# Side-chain replacements in a minibinder against a Mycoplasma protein adenylyltransferase

The surface this binder covers on a Mycoplasma protein adenylyltransferase has a short exposed strand, an adjoining loop rich in hydrophobic residues, and a helical face that mixes greasy and charged side chains. The 65-residue minibinder sets its second and third helices against the loop and helical face, and pairs its C-terminal strand with the target's strand.

Target sequence: MKANFIEEEFEINLSVKHLLELWDKNLLNTFQIGTFKGLSQIHSYIFKDVFDFNGQIRNVNISKNNAMFCLARYLKQNLELVDNMKQDTFNQIIDKYVEMNICHPFREGNGRSMRLWLDLILKKQLNVVVNWTNINKDDYLLAMTNSLIDSTNLKLLIKNNLTNKINDRSVYIKSIIKSYEYEGFKIDIK

Starting binder: MPDLKNATEEQIKKIIEENDLDDVFELFFKAYKSGKISQKVYRLPNYLLAQAALEDGEDFEFVKD

Predicted starting complex, target first:
């Protein structure tokens, strides 16, 4: 379905405004780390007044680019299993991210919310975040597609682009721009 | 508990059909967590259930992200 240009622009602008508020008002520390509840909190904040389903588990089956995601009727069970995955090491954290991506719990906005979710886990557990601006879109999307079978390339790609600049607003802003680019949106942030 | 490391798709379909799905997901998760199966094998129940839904003619929505 083609999105209305005005509706897409509204979605982009308001969700970006909410992401800036999270940083500028120091609200990122209010989310539960490494759980679906935390992801739901992130999605709810980012997409309030954007999606009426913000923060809610979908009740429809979805697919993207020939990938089938977890069936809606089994989503709760699979999310509980992801919640119980270890997140002590880099490899465990990426395994958890891959499994959450397979769940794909929302009707829309999974990628944008999940990249922030991943960064918050990495920040808490390892004192790093992903420097997303350094990860080319085609490389990232291919690595994510391959991660359904083998996550080795995704792990290398992310590991080689970690940064300890976890309190740098410029890193955060550039990561938002890249995260939206991965989903096909070109955005410009002041 | 069957040997999940080398289980075929047909054997896993039987496990799915014969058991409560909560028990199947927990069985595979425990095997994965203990190192007995790969992440790829751990995913098979979800993949097979999605395939069956598609073959049964269930609708899937295309999404952007």
């Amino acid at each position: 379905m083609k999105a209305n240009f005005i509706e897409e622009e509204f979605e982009i602008n308001l969700s970006v405004k909410h992401l800036l508020e999270l940083w500028d008002k120091n609200l990122l520390n209010t989310f539960q780390i490494g759980t679906f509840k935390g992801l739901s909190q992130i999605h709810s904040y980012i997409f309030k007044d954007v999606f009426d389903f913000n923060g809610q588990i979908r009740n429809v089956n979805i697919s993207k680019n020939n990938a089938m995601f977890c069936l809606a009727r089994y989503l709760k069970q699979n999310l509980e299993l992801v919640d119980n995955m270890k997140q002590d090491t880099f490899n465990q954290i990426i395994d958890k991210y891959v499994e959450m991506n397979i769940c794909h719990p929302f009707r829309e906005g999974n990628g944008r919310s999940m990249r922030l979710w991943l960064d918050l886990i990495l920040k808490k557990q390892l004192n790093v975040v992903v420097n997303w601006t350094n990860i080319n879109k085609d490389d990232y999307l291919l690595a994510m597609t391959n991660s359904l079978i083998d996550s080795t390339n995704l792990k290398l790609l992310i590991k080689n682009n970690l940064t300890n600049k976890i309190n740098d607003r410029s890193v955060y802003i550039k990561s938002i721009i890249k995260s939206y680019e991965y989903e096909g949106f070109k955005i410009d942030i002041k | 508990m069957p040997d999940l490391k080398n289980a075929t798709e047909e054997q896993i379909k039987k496990i799915i059909e014969e058991n409560d799905l909560d028990d199947v997901f927990e069985l595979f998760f425990k095997a994965y967590k203990s190192g007995k199966i790969s992440q790829k094998v751990y995913r098979l129940p979800n993949y097979l259930l999605a395939q069956a839904a598609l073959e049964d003619g269930e609708d899937f929505e295309f999404v952007k992200d």

All structures and binding effects here are computed, and none has been checked by experiment. Each design is compared with the parent, meaning the best design up to that point. Replacements are always in the binder.

## Q51M

Q51M is expected to leave the complex about as strong as before. Glutamine in helix 3 only grazes target M68, and methionine does the same, so the extra hydrophobicity probably has little to act on. The starting design remains the parent.

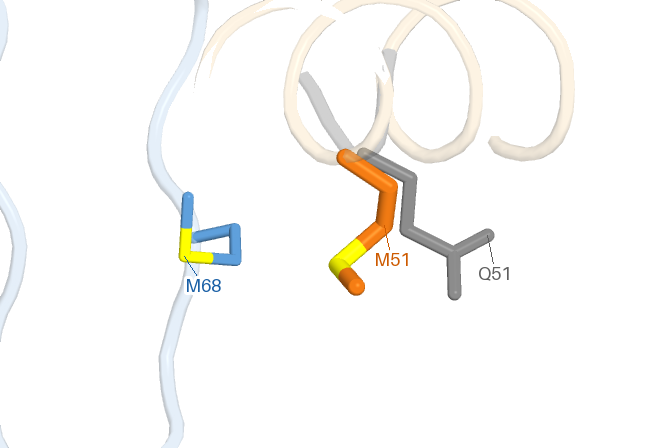
Q51M beside target M68, with the old side chain gray, the new one orange and target residues blue. Here and below, any dashes link polar atoms that lie close in one sampled model; a bond that most other predictions lack is treated as absent in the text.

## F29V/F62I

This pair appears to impair binding in the model. In the parent, F29 in helix 2 rests against target L81, N84 and M85, while F62 in the strand just brushes target S63. Shrinking F29 could give up useful hydrophobic contact, but the variant has no reliable pose and neither replacement is isolated. Both are dropped.

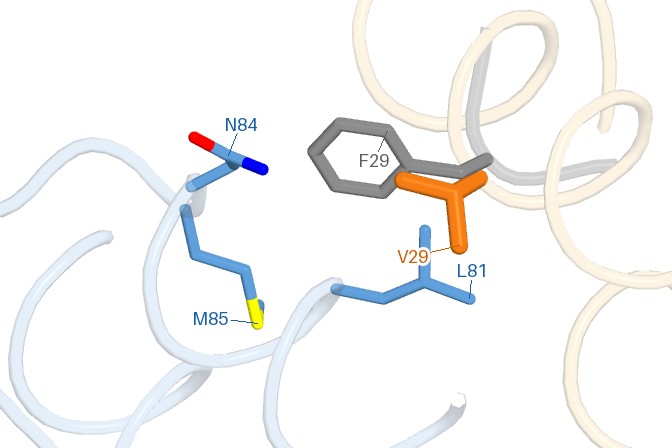
F29V near target L81, N84 and M85, with the variant overlaid on the parent's pose.

## E61R

Introduced into the parent, E61R produces a predicted gain in binding. This strand position keeps its backbone hydrogen bonds to target N61 and S63, but gives up contact with V60 and trades a salt bridge to R107 for a like charge nearby. Elsewhere, binder Q39 and D65 gain hydrogen bonds to the target backbone. The local contacts don't explain the gain, though they suggest the salt bridge is dispensable. E61R is carried forward.

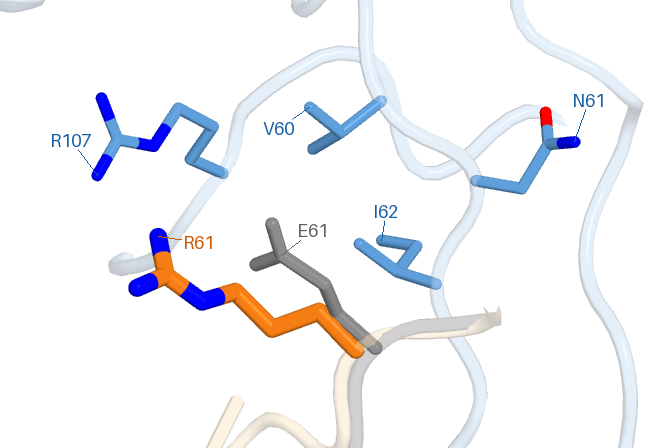
E61R with target V60, N61, I62 and R107.

## V63L

The modeled interaction of the V63L variant loses a great deal of strength. Valine in the strand sits against target I62 and E108. Leucine keeps I62 and the backbone pairing with S63, but touches K64 instead of E108, and binder Q39 and K64 lose contacts. A beta-branched residue, which favors strand geometry, may fit here better than the longer leucine. Valine stays.

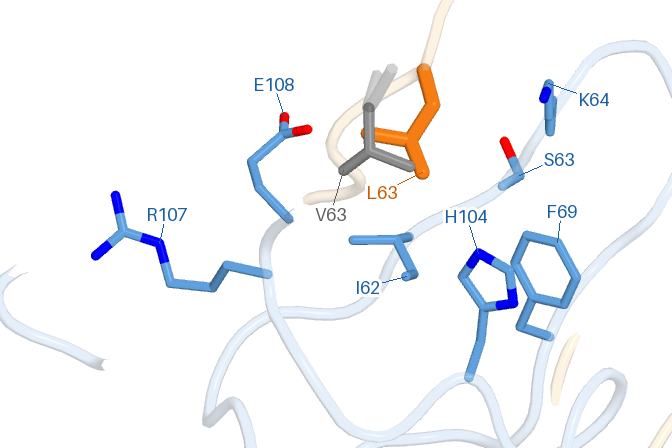
V63L among target I62, S63, K64, F69, H104, R107 and E108.

## P45A

P45A is expected to strengthen the complex substantially. Neither residue at this helix 3 position makes a lasting contact with the target, so the effect is presumably indirect. Proline lacks the backbone NH used in helical hydrogen bonding, and alanine may let the helices settle differently.

Consistent with that, binder D22 gains a salt bridge to target R73 and both hydrogen bonds to and leans on Y74, while L21, F29 and Y32 shed some packing. P45A joins the parent.

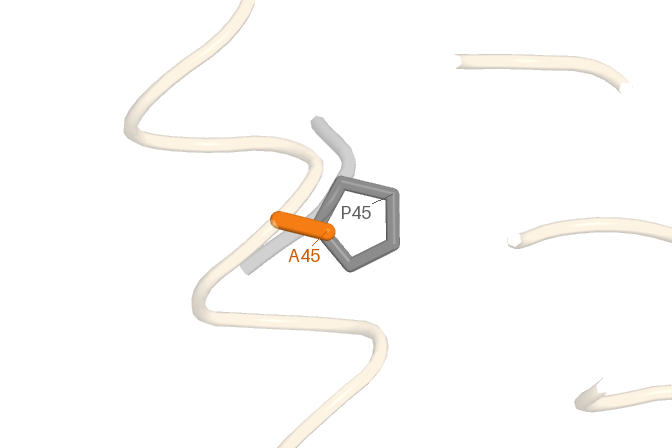
P45A, with no target residue near enough to draw.

## L54S

The model next considers L54S, which appears to leave binding unaffected. Leucine in helix 3 lies against target M68, whereas serine hardly reaches it. That hydrophobic contact seems expendable, and the parent is unchanged.

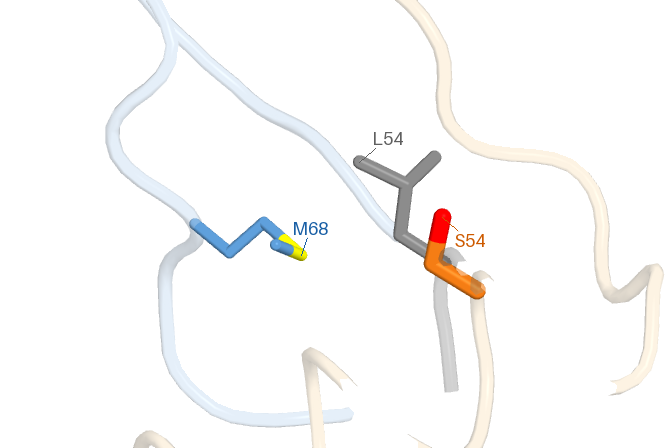
L54S next to target M68.

## R43I/R61L

Together, R43I/R61L produce a gain in predicted binding. In helix 3, R43 forms a salt bridge with target E99 and touches I102. Isoleucine gives up the bridge and nestles against both I102 and L148, a sensible hydrophobic match. In the strand, L61 keeps the backbone pairing and removes the positive charge beside target R107.

Binder Y32 now hydrogen bonds to and rests on target E99, and binder E26 hydrogen bonds to Q77. Either replacement could be responsible for the gain, and both are carried forward.

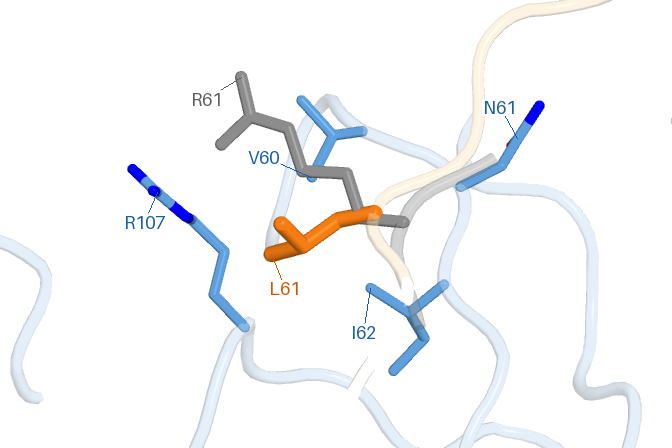
R61L with target V60, N61, I62 and R107.

## F29H/A50L

The F29H/A50L variant is predicted to bind far more weakly than the parent. F29 lies across target Q77 and L81, and the more polar histidine keeps only Q77. A50 in helix 3 fits against target M68 and L71, and leucine reaches F69 as well.

Meanwhile, binder D22, E26 and Y32 all lose contacts along helix 2. Crowding at 50 or poorer packing at 29 could each contribute. Neither replacement is kept.

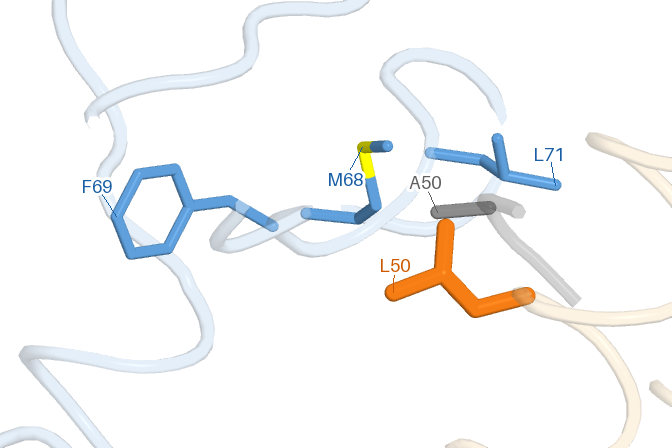
A50L against target M68, F69 and L71.

## Q39E

Q39E is expected to weaken the complex. Glutamine in helix 3 hydrogen bonds to target E99 and to the backbone of D95. Glutamate cannot donate those bonds and puts a negative charge beside both acids, a likely reason for the loss. Binder Y32 also lets go of E99. Glutamine stays.

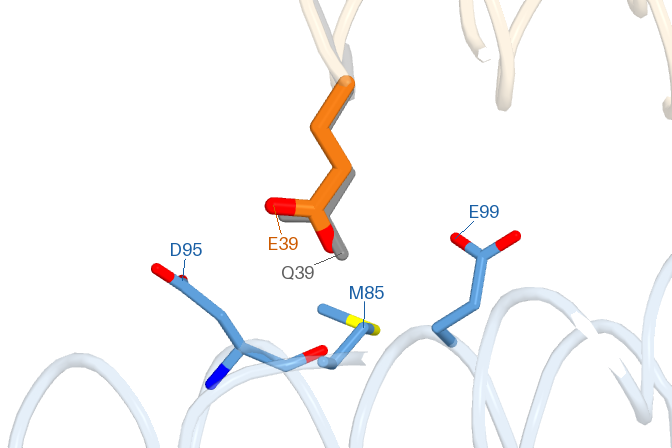
Q39E near target M85, D95 and E99.

## A50H

Modeled alone, A50H appears to impair binding severely. Histidine finds a hydrogen bond to the backbone of target F69 but loses alanine's fit against M68 and L71. Binder K40 and Y47 also come away from target I149 and L148.

With the A50L-containing design, this suggests that a large residue here disturbs how helix 3 sits, even when it makes a new contact. The parent keeps alanine.

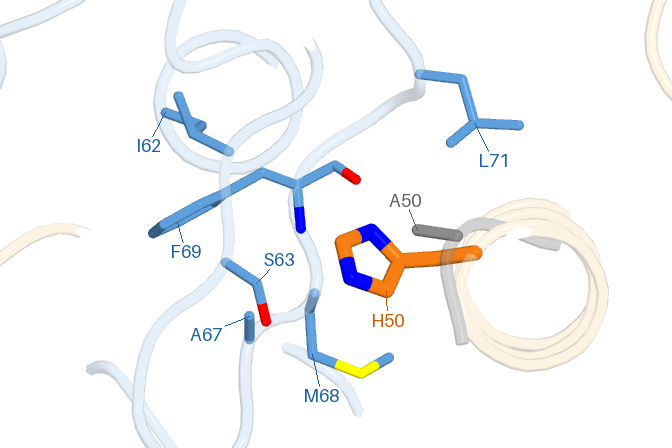
A50H among target I62, S63, A67, M68, F69 and L71.

## L21K/F62L

Placed in the parent, L21K/F62L produces no net change in predicted binding. Position 21 in helix 2 hydrogen bonds to target Y74 through its backbone, which lysine does equally well. L62 has less contact with target S63 than phenylalanine does.

Binder K64 gains polar contacts, while Y32 loses target E99 and E58 loses target N61, so the changes may offset one another. The pair is not adopted.

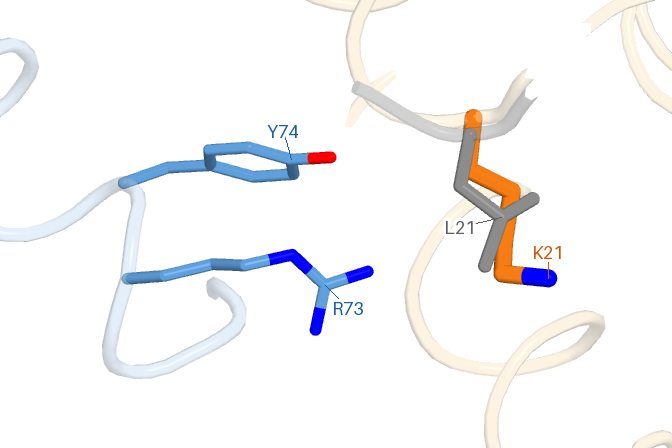
L21K beside target R73 and Y74.

## L49F

The L49F variant keeps the parent's modeled binding strength. Leucine in helix 3 only skims target L71 and Y74. Phenylalanine settles against Y74, but the backbone hydrogen bond from binder L21 to that tyrosine disappears, perhaps cancelling the benefit. Leucine stays.

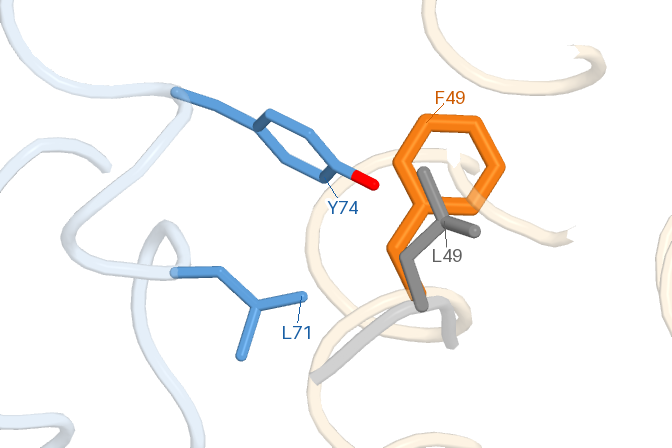
L49F with target L71 and Y74.

## K33N/Y42S

K33N/Y42S is expected to weaken the complex sharply. K33 in helix 2 lies against target L81, which asparagine scarcely reaches. Y42 in helix 3 hydrogen bonds to target N78 and covers N78 and L81, whereas serine manages only a glancing contact with E99.

Both replacements strip cover from L81, a plausible cause, though their shares cannot be separated. Neither is retained.

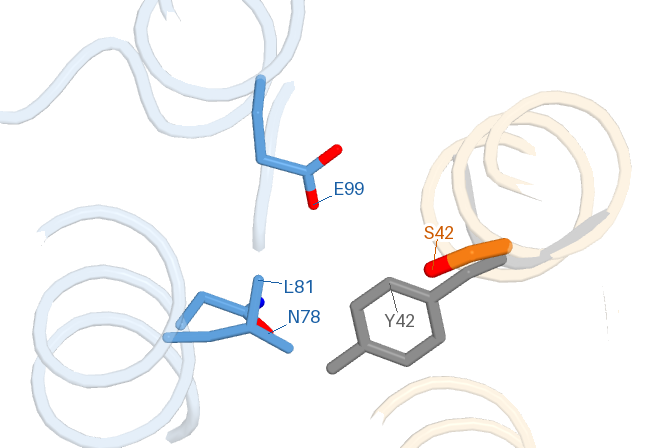
Y42S near target N78, L81 and E99.

## F62H/D65S

With F62H/D65S modeled, binding appears unaffected. Histidine swaps packing against target S63 for a hydrogen bond to it. The terminal D65, heavily engaged in the starting design, only brushes target E183 in this parent. Serine hydrogen bonds to target E108 and touches F185. These contacts bring no evident net benefit, and the parent stands.

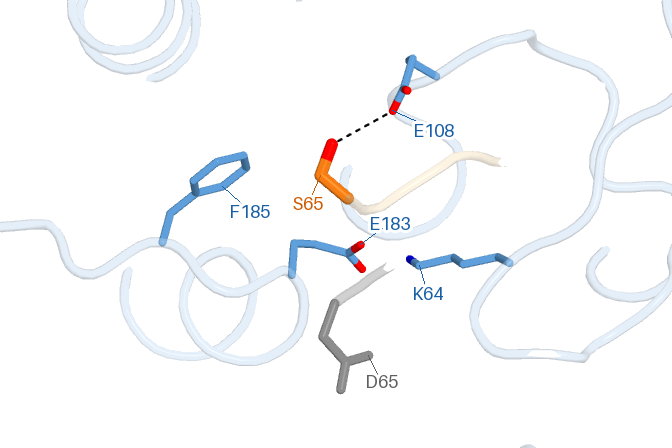
D65S with target K64, E108, E183 and F185, the parent binder overlaid on the new pose.

## D65K

Reversing the terminal charge with D65K produces no net change in predicted binding. Lysine makes only slight contact with target K64 and E183 and forms no salt bridge. The chain end is probably too loosely held for its charge to matter much. Aspartate stays.

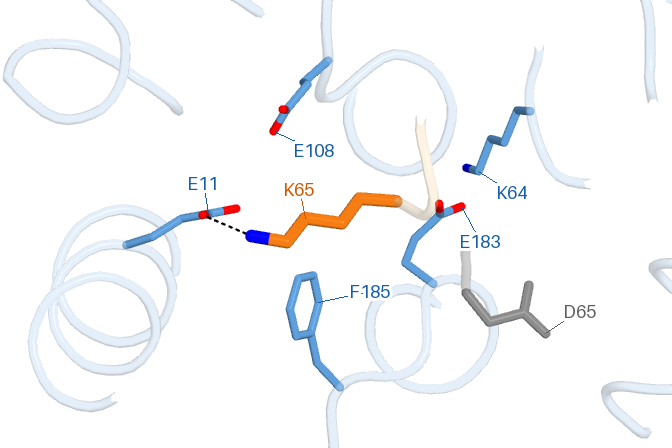
D65K near target E11, K64, E108, E183 and F185, the parent binder overlaid on the new pose.

## V63T

The V63T variant holds the parent's strength in the model. Threonine preserves the backbone pairing with target S63 and the contact with E108, and also rests on I62. It shares valine's size and beta branch, so the contrast with leucine suggests that shape matters more here than hydrophobicity. The parent keeps valine.

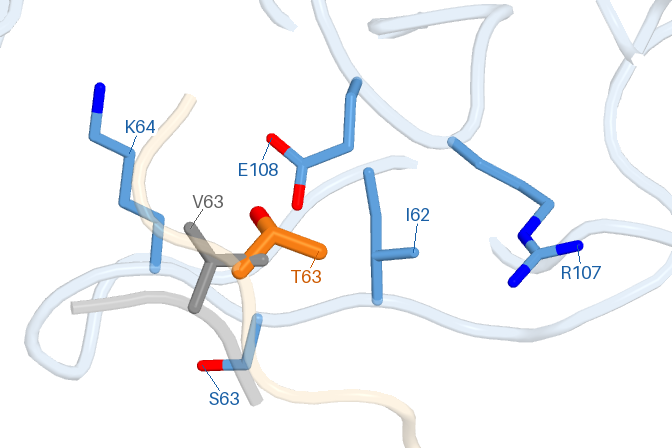
V63T among target I62, S63, K64, R107 and E108.

## F29M/N46Y

F29M/N46Y is expected to weaken the complex greatly. Methionine loses F29's packing across target Q77 and L81, keeping just a light touch on L81. N46 in helix 3 hydrogen bonds to target N78, while the much larger tyrosine reaches C70 and I102 instead.

Binder E26 and Y32 lose their hydrogen bonds too, hinting that helix 2 shifts. Either replacement could drive this, and both are discarded.

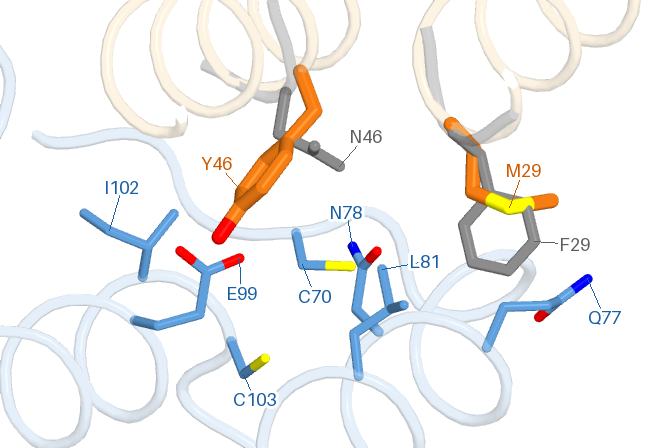
N46Y and F29M with target C70, Q77, N78, L81, E99, I102 and C103.

## L21M/Q39R

When L21M/Q39R is modeled, it appears to impair binding. M21 keeps the backbone hydrogen bond to target Y74. R39 keeps glutamine's bond to the D95 backbone, forms salt bridges with target D95 and E99, and touches M85.

Despite that charge match, binder Y32 loses E99 and E26 loses Q77. Arginine may disturb the neighboring polar contacts, although M21 cannot be ruled out. The parent is unchanged.

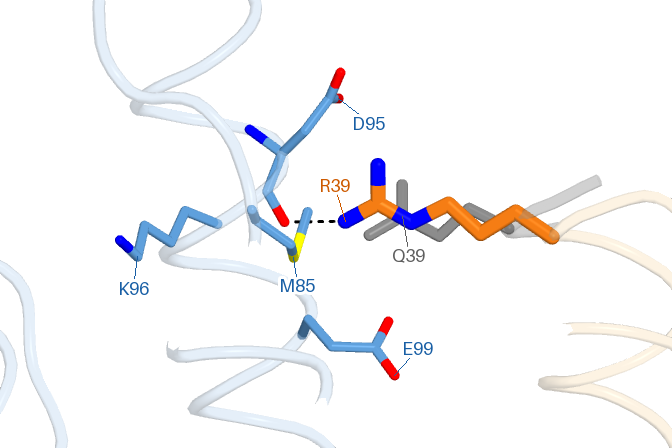
Q39R with target M85, D95, K96 and E99.

## The best design and what this target wants

The best design carries R43I/P45A/E61L relative to the start, with position 61 arriving by way of arginine. It is predicted to bind far better than the starting binder, and its interface is modeled with confidence.

Final binder: MPDLKNATEEQIKKIIEENDLDDVFELFFKAYKSGKISQKVYILANYLLAQAALEDGEDFLFVKD

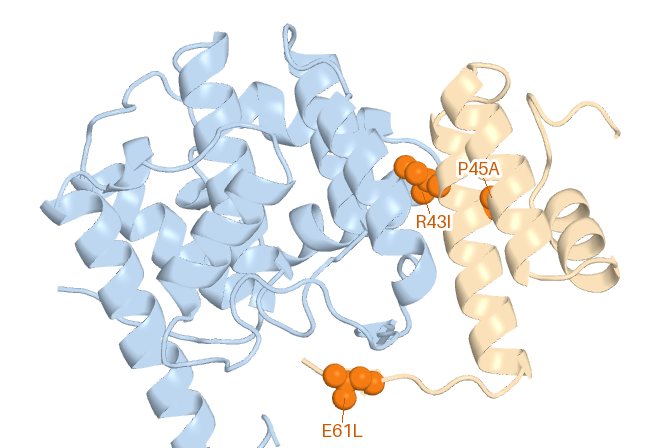
The whole final complex, with the target pale blue, the binder pale orange and side chains that differ from the start as orange spheres.

The predictions favor a closely seated helix 3, with alanine rather than proline at 45 and a small residue at 50 against target M68 and L71. Hydrophobic I43 suits target I102 and L148, though it is only tested alongside L61. Neutral, hydrogen-bonding Q39 is favored beside target D95 and E99.

They also favor keeping binder F29, K33 and Y42 around target L81, with Y42 and N46 hydrogen bonding to N78. That evidence comes from paired replacements, so it supports the group more firmly than any one member. Binder D22, E26 and Y32 add polar contacts along helix 2.

The strand appears to need backbone pairing through 61 and 63 and a compact, beta-branched side chain at 63, but no salt bridge to target R107. Binder positions 49, 51, 54 and 65 tolerate the replacements tried, with little gained.

The models argue against bulk at 50, leucine at 63, an acid at 39 and less cover over target L81. They favor new contacts only where the rest of the interface can stay in place.